Designing a nanobody against ribosomal protein eL20

The target is eL20, a protein of the large ribosomal subunit, from an unclassified member of Candidatus Bathyarchaeota.

Target sequence: MESSGSPSPRGGELSEVKLYRIKGEIRKPQLLEPMRFEKEIPATRLRDALEKIYCDLGSRHRAKRFQIKILEVEEIERGENL

Starting nanobody (VHH, 122 residues): QVQLQESGGGSVQPGGSLTLSCAASGYSLSIYSMGWFRQAPGKENEGVAAILLDGSLTTYADSVKGRFTISRDNAKDTVYLRMNSLKPEDTAIYYCASGNTTLLRRGKWSYWGQGTQVTVSS

The two are predicted to dock like this:
Amino acid sequence: MESSGSPSPRGGELSEVKLYRIKGEIRKPQLLEPMRFEKEIPATRLRDALEKIYCDLGSRHRAKRFQIKILEVEEIERGENL
Amino acid sequence: QVQLQESGGGSVQPGGSLTLSCAASGYSLSIYSMGWFRQAPGKENEGVAAILLDGSLTTYADSVKGRFTISRDNAKDTVYLRMNSLKPEDTAIYYCASGNTTLLRRGKWSYWGQGTQVTVSS
Repeated sequence: MESSGSPSPRGGELSEVKLYRIKGEIRKPQLLEPMRFEKEIPATRLRDALEKIYCDLGSRHRAKRFQIKILEVEEIERGENL
Repeated sequence: QVQLQESGGGSVQPGGSLTLSCAASGYSLSIYSMGWFRQAPGKENEGVAAILLDGSLTTYADSVKGRFTISRDNAKDTVYLRMNSLKPEDTAIYYCASGNTTLLRRGKWSYWGQGTQVTVSS
């Protein structure tokens, strides 16, 4: 099945849910040092993984998007640390 | 068919400047991170710079920080590498790549261009 309107997968195949490791920092004026985060987010597209991160940090930490600095993005596979 | 094509390479004296372009066809660049890699004769492929799909993150190899600037224009499906203060050590074939990563590691990038030669010599 297609998701999010990207170029379609080949007929009969489902778009694969991928795992994205996203590292970054929340930077607020009152913090002595930035608050680091690292999250692994399942999504079919990178854009969707980033939106999930912004929504989660906005909810959990009341972080505005300009306070969130993405420092690293990586698509990972099961067993990548073997 | 996804295709990436680099342009803007050439020869320049040390201290000079060049701007590389990478144009995409067959897909929209706005859904991928973009990167530049280079390979000099006798050396391994080296990540130079990367830019996140929305431009909000840029990453540079230490050897090019402050001299090179990666940027993207998603409306034109093009990514750029502006290279200033060029050194002989920057001589290489430069490759454009797209992927779902911002790591400057070759193995994480999915689509690659054909390369454009940059030569910096007296």

The target's site combines a helix bearing Leu46, Arg47 and Leu50 with a glutamate-rich stretch of strand from Lys69 to Glu75, plus Tyr20 on another strand. Numbering is sequential along each chain and follows no antibody scheme.

Nothing here is measured in a laboratory: every structure and every effect is a computed prediction. Each variant makes replacements in the best nanobody so far, called the parent sequence.

1. In p.Ser30Ala + p.Leu53Tyr + p.Asn100Asp, all three binding loops change. The binder's Ser30 (CDR1) grazes target Arg47, Leu53 (CDR2) rests on target Leu46, Arg47 and Leu50, and Asn100 (CDR3) lies against target Tyr20 and hydrogen-bonds to Glu75. Does this variant still hold onto the target as well as before? Result: No, it is predicted to hold on far less well, and is dropped. No reliable pose emerges. Aspartate may be repelled by Glu75, or tyrosine may crowd the helix, but the effects cannot be separated.

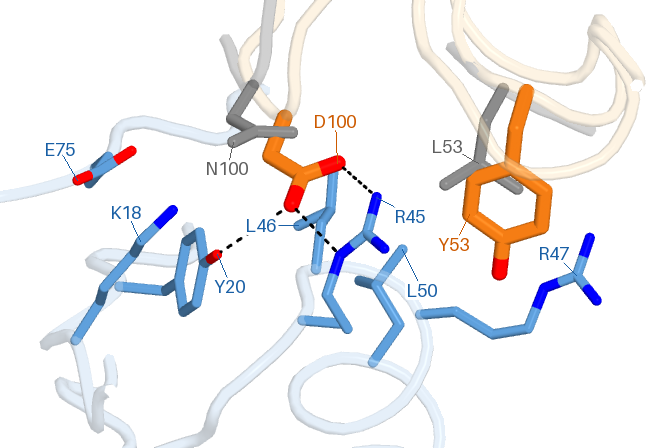
The replacements p.Asn100Asp and p.Leu53Tyr, old side chains in gray and new in orange, with target residues including Tyr20, Leu46, Arg47, Leu50 and Glu75 in blue. The close-ups each come from a single predicted structure, whose polar contacts are dashed; a bond that most other predictions lack is treated as absent in the text.

2. The replacement p.Leu103Ile alters a CDR3 residue lying against target Glu72 and Glu74. In which direction does affinity shift? Result: Neither; predicted affinity is about unchanged, and the parent sequence stays. Isoleucine meets the same two glutamates, suggesting that either shape can cover the nonpolar stems of their side chains.

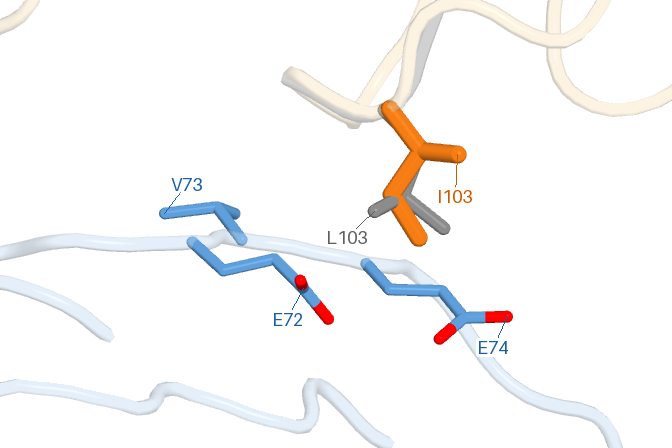
The replacement p.Leu103Ile beside target Glu72, Val73 and Glu74.

3. With p.Thr102Leu, CDR3 changes at a threonine that hydrogen-bonds to the backbone of target Val73 through both its own backbone and its hydroxyl. True or false: variant and parent sequence bind about equally? Result: False; the variant is predicted to bind far worse and is discarded. It cannot be placed on the target with confidence. Leucine lacks the hydroxyl, and its bulk may also keep the two backbones apart.

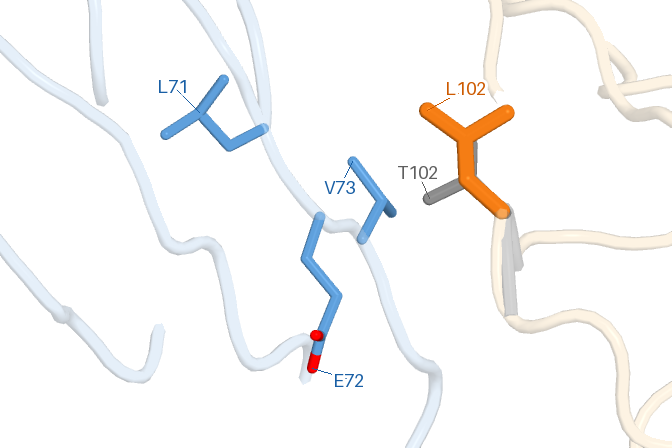
The p.Thr102Leu variant laid onto the earlier pose, with target Leu71, Glu72 and Val73.

4. Consider p.Ser33Asn + p.Leu53Asp + p.Leu57Phe. Ser33 in CDR1 brushes target Leu46, while in CDR2 Leu53 sits on the target helix and Leu57 on target Ile70 and Leu71. Does the combination impair binding? Result: Yes, predicted binding is severely impaired, so the parent sequence stands. There is no dependable pose to inspect. Putting a charge against the helix's leucines is one plausible cost, though any of the three replacements could contribute.

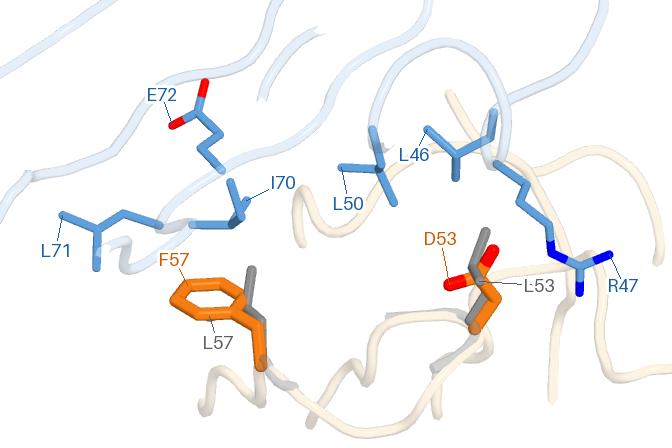
The replacements p.Leu57Phe and p.Leu53Asp laid onto the earlier pose, with target Leu46, Arg47, Leu50, Ile70 and Leu71.

5. In CDR1, p.Ile31Pro replaces a residue in light contact with target Arg45 and Arg47. Does this variant hold on more tightly? Result: Seemingly yes; its predicted grip improves, and it becomes the parent sequence. Proline only skims target Leu46, so the contacts do not explain the gain. Its ring restricts the backbone and might steady the loop.

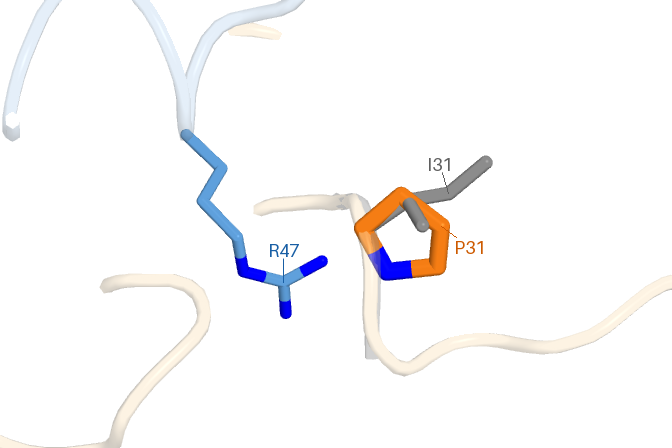
The replacement p.Ile31Pro near target Arg47, with the old binder laid onto the new pose.

6. The replacement p.Leu53Trp changes the CDR2 leucine that meets target Leu46, Arg47 and Leu50. What verdict would you give it? Result: Unfavourable; predicted binding falls steeply, and leucine stays. No trustworthy pose is found. The large indole ring probably cannot fit where leucine nestles against the helix, a reading consistent with both earlier variants that alter this position.

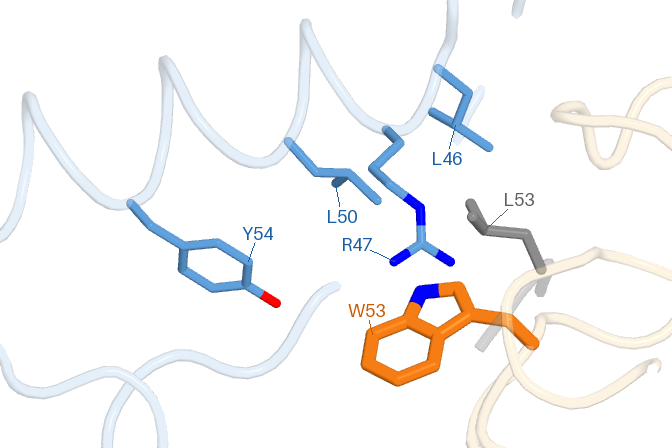
The replacement p.Leu53Trp with target Leu46, Arg47, Leu50 and Tyr54.

7. Take p.Leu29Ile + p.Pro31Asp + p.Leu103Ile. The binder's Leu29 (CDR1) has no lasting target contact, Pro31 skims target Leu46, and Leu103 covers target Glu72 and Glu74. Does the variant still hold on as well as before? Result: Yes, and even better in the prediction, so all three replacements enter the parent sequence. The pose moves, and Asp31 forms a salt bridge with target Arg47. Ile29 still lacks a steady partner, and Ile103 meets the same glutamates. The new charge pair is a plausible contributor, but this variant does not isolate it.

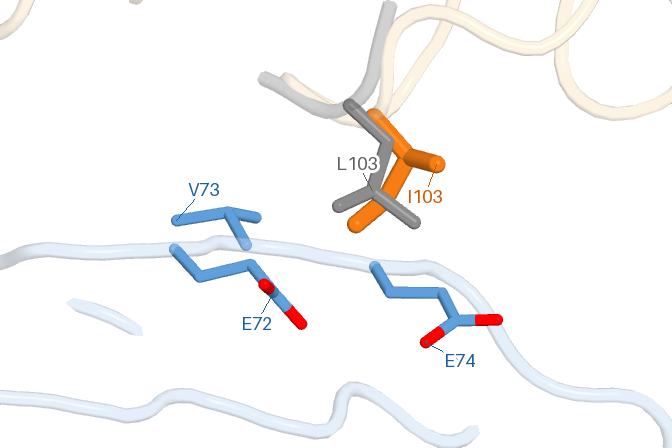
The p.Leu103Ile replacement of this variant, with target Glu72, Val73 and Glu74.

8. The variant p.Tyr32Gln + p.Asn100Ile + p.Lys108His spans CDR1 and CDR3. The binder's Tyr32 has no stable contact, Asn100 meets target Tyr20 and hydrogen-bonds to Glu75, and Lys108 forms a salt bridge with target Glu74. Which way does affinity move? Result: Sharply downward, by prediction, and the variant is set aside. Its position on the target is uncertain. Removing both a hydrogen-bonding amide and a positive charge beside an acidic strand is probably costly, although no single replacement can be blamed.

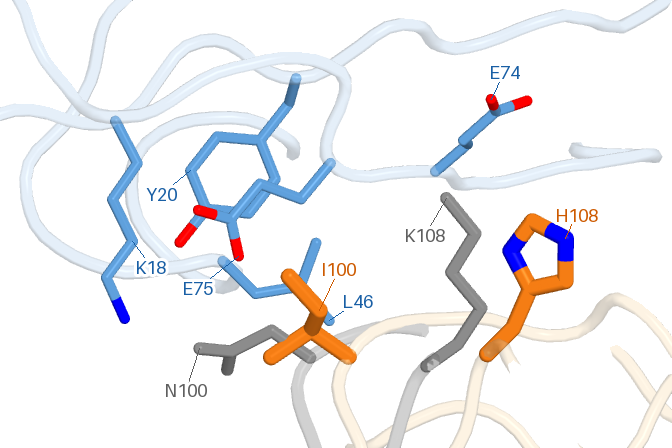
The replacements p.Asn100Ile and p.Lys108His with target Tyr20, Leu46, Glu74 and Glu75.

9. In CDR3, p.Thr101Gln replaces a residue that hydrogen-bonds to the backbone of target Val73. True or false: this variant and the parent sequence bind about equally? Result: False; the variant is predicted to bind better and becomes the parent sequence. Gln101 lies along target Glu74 and hydrogen-bonds to the backbone of Glu75. As the pose adjusts, binder Lys108 leaves target Glu74 to lie against Glu75 and Glu77, forming a salt bridge with the latter, and binder Asn100 loses its backbone bond to Glu75. Glutamine's longer reach may allow a better overall fit along the strand.

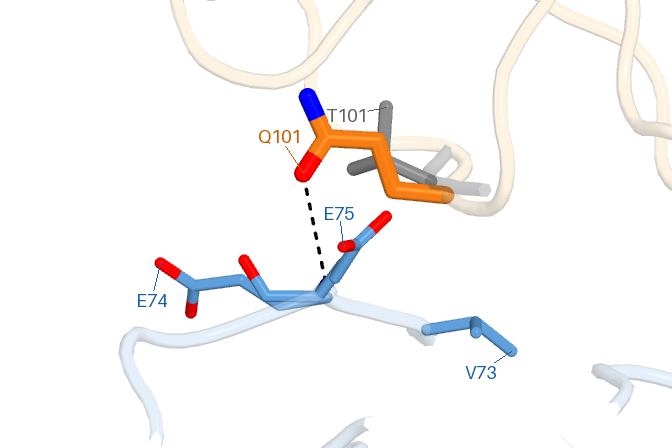
The replacement p.Thr101Gln with target Val73, Glu74 and Glu75.

10. The replacement p.Asp31Thr changes the CDR1 aspartate paired with target Arg47. Does it impair binding? Result: Yes, computed binding is impaired, and aspartate is kept. Threonine only brushes target Leu46 and Arg47. Elsewhere, binder Lys108 gains a salt bridge to target Glu75, while binder Asn100 stops leaning on that residue. The decline suggests that a negative charge facing Arg47 is worth more than a neutral polar group.

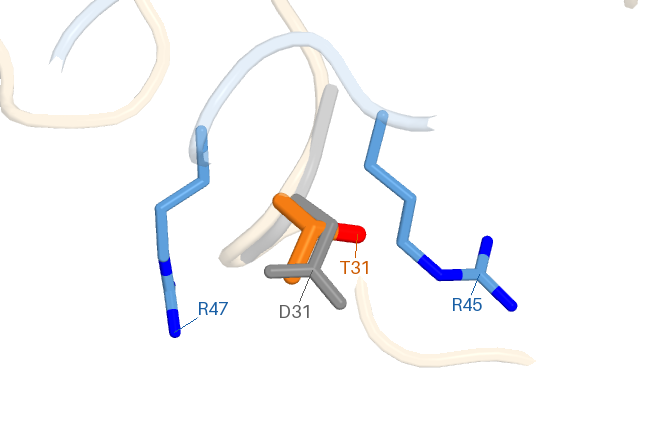
The replacement p.Asp31Thr with target Arg45 and Arg47.

11. With p.Tyr32Phe, the hydroxyl comes off a CDR1 ring that now just reaches target Leu14. Does the variant hold on more tightly? Result: Seemingly not; its modelled grip stays similar, and the parent sequence is retained. The pose changes and phenylalanine makes no consistent contact, so neither the hydroxyl nor the touch on Leu14 appears important.

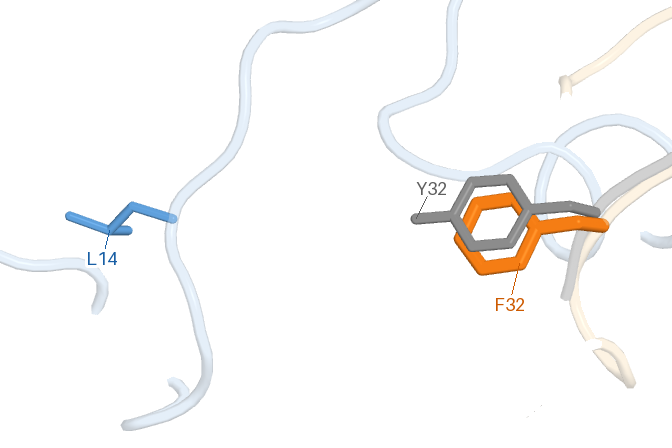
The replacement p.Tyr32Phe near target Leu14.

12. The replacement p.Tyr111Ile affects a CDR3 residue with no steady partner on the target. What is your verdict? Result: Neutral; predicted binding is flat, and the replacement is not adopted. Isoleucine finds no partner either, which probably explains why trading an aromatic ring for a branched chain matters so little.

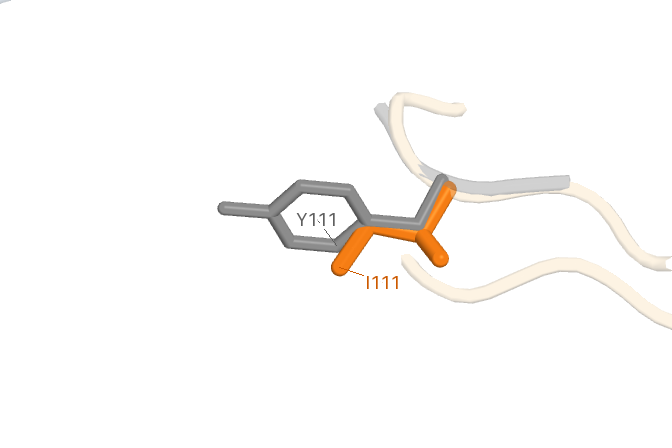
The replacement p.Tyr111Ile, with no target residue near enough to draw.

13. In p.Ile103Ser, a small polar residue replaces the CDR3 isoleucine lying over target Glu72 and Glu74. Does the variant still hold on as well as before? Result: No, it is expected to hold on less well, so isoleucine stays. Serine makes only glancing contact with target Val73 and Glu74, and in the altered pose binder Asn100 loses its contact with target Leu46. Serine seems too small and polar to cover the surface that leucine and isoleucine both span.

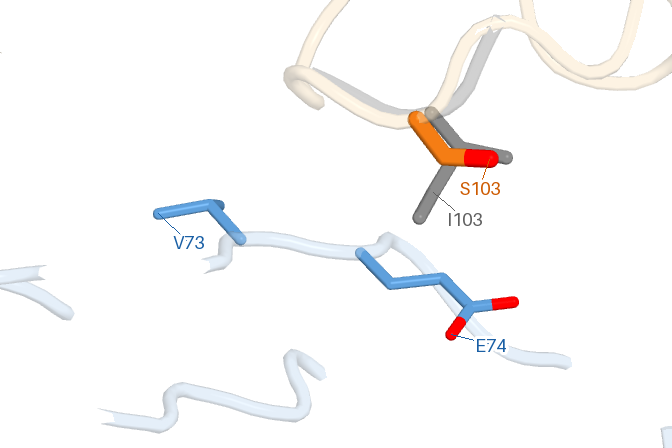
The replacement p.Ile103Ser with target Val73 and Glu74, the old binder laid onto the new pose.

14. In CDR2, p.Leu52Ile changes a residue touching both Leu50 on the target's helix and Val73 on its strand. In which direction does affinity shift? Result: Downward; predicted affinity drops, and leucine is kept. Isoleucine reaches the same partners, but the pose moves. Binder Leu53 loses target Leu50, binder Ser56 loses a backbone hydrogen bond to target Lys69, and binder Asn100 loses target Leu46, although binder Lys108 gains a salt bridge to target Glu75. Branching closer to the backbone may nudge the surrounding contacts out of place.

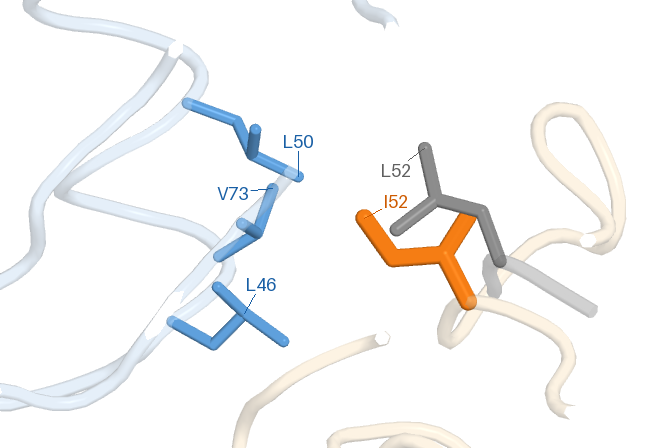
The replacement p.Leu52Ile with target Leu46, Leu50 and Val73.

15. The replacement p.Ile103Val takes one carbon from the CDR3 side chain on target Glu72 and Glu74. True or false: variant and parent sequence bind about equally? Result: True, as predicted here, and the parent sequence is unchanged. In a shifted pose, valine keeps both contacts and adds a hydrogen bond between its backbone and that of target Val73. A smaller aliphatic group apparently suffices.

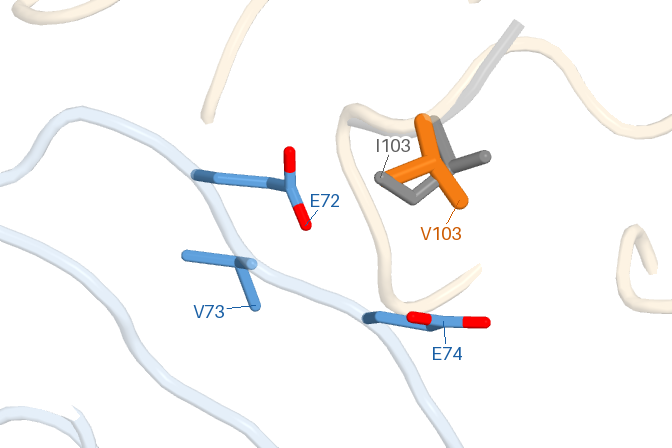
The replacement p.Ile103Val with target Glu72, Val73 and Glu74.

16. With p.Ser33Gln, a longer side chain replaces the CDR1 serine that grazes target Leu46. Does this impair binding? Result: Yes, predicted binding is greatly impaired, and serine remains. Glutamine does press against Leu46, but the pose rearranges: binder Leu52 parts from target Leu50, and binder Asn100 from target Tyr20 and Leu46. The larger residue may act as a wedge, gaining its own contact at the expense of others.

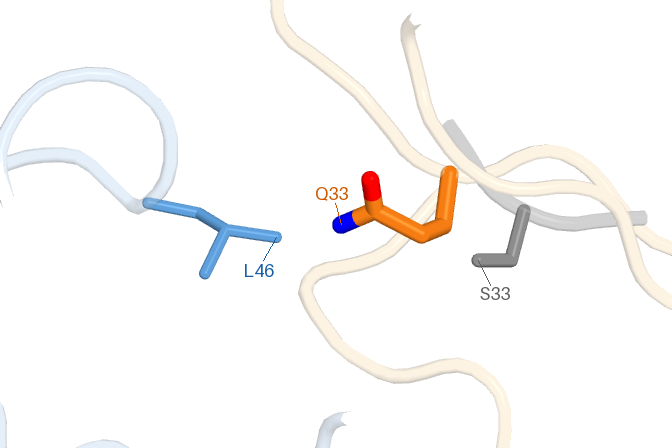
The replacement p.Ser33Gln beside target Leu46.

17. The replacement p.Thr102Val swaps hydroxyl for methyl in the CDR3 residue whose backbone and side chain both bond to target Val73. Does the variant hold on more tightly? Result: Seemingly not; its predicted grip loosens, and threonine stays. The backbone bond survives but the side-chain bond is gone, and the shifted pose brings binder Tyr27 against target Pro7. Since valine closely matches threonine in shape, the hydroxyl itself probably matters. Leucine's larger penalty here may reflect its added bulk.

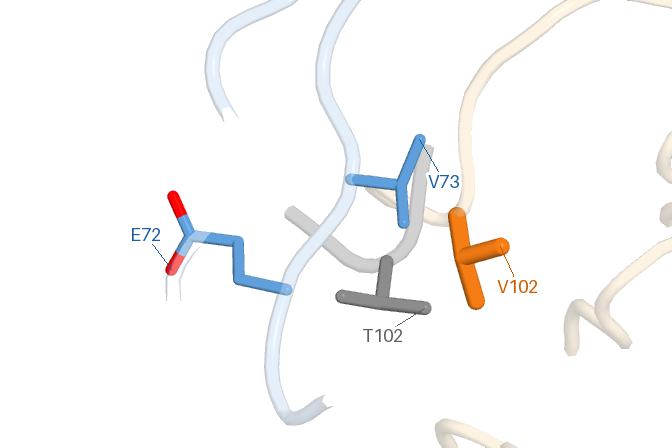
The replacement p.Thr102Val with target Glu72 and Val73.

18. In CDR1, p.Ser30Ala changes a residue whose backbone now hydrogen-bonds to target Arg47. What verdict does it earn? Result: Neutral; computed binding is flat, and the parent sequence stands. Alanine keeps the bond, presumably because it needs no side chain, though the pose moves and binder Lys108 no longer rests against target Glu77. This hints that the other two replacements drive the loss in variant 1, albeit in a different parent sequence.

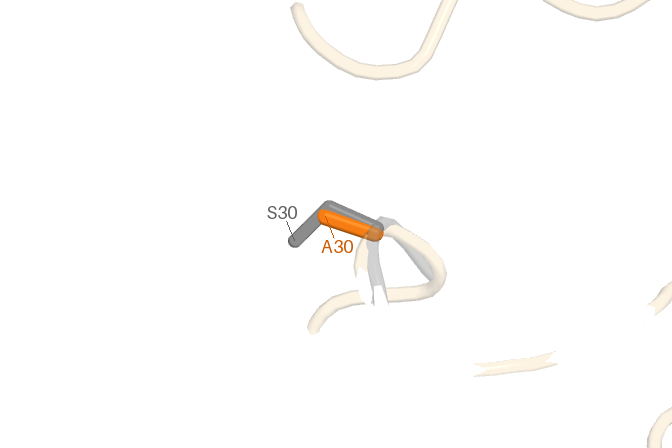
The replacement p.Ser30Ala, the old binder laid onto the new pose, with no target residue near enough to draw.

The best design is variant 9, which differs from the start by p.Leu29Ile + p.Ile31Asp + p.Thr101Gln + p.Leu103Ile. It is predicted to bind far better than the starting nanobody, with moderate confidence in the modelled interface.

Final sequence: QVQLQESGGGSVQPGGSLTLSCAASGYSISDYSMGWFRQAPGKENEGVAAILLDGSLTTYADSVKGRFTISRDNAKDTVYLRMNSLKPEDTAIYYCASGNQTILRRGKWSYWGQGTQVTVSS

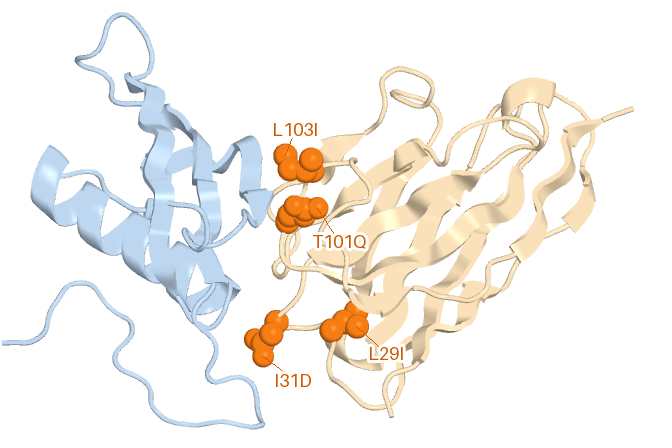
The whole final complex, target in pale blue and binder in pale orange, with side chains that differ from the start as orange spheres.

Along the target's acidic strand, the predictions favour a CDR3 that hydrogen-bonds to the backbone, using glutamine at 101 and threonine at 102, with leucine, isoleucine or valine at 103. Binder Asn100, Arg105 and Lys108 supply polar and positive partners for the glutamates, though none is tested alone. Near the target's helix, the predictions favour aspartate at binder position 31 facing Arg47, a small serine at 33, and leucines at 52 and 53. Binder Leu57, also untested alone, covers target Ile70 and Leu71.

Binder positions 30, 32 and 111 tolerate the single replacements tried. The predictions argue against added bulk at 33 or 53, branching near the backbone at 52, giving up the charge at 31 or the hydroxyl at 102, and a small polar residue at 103.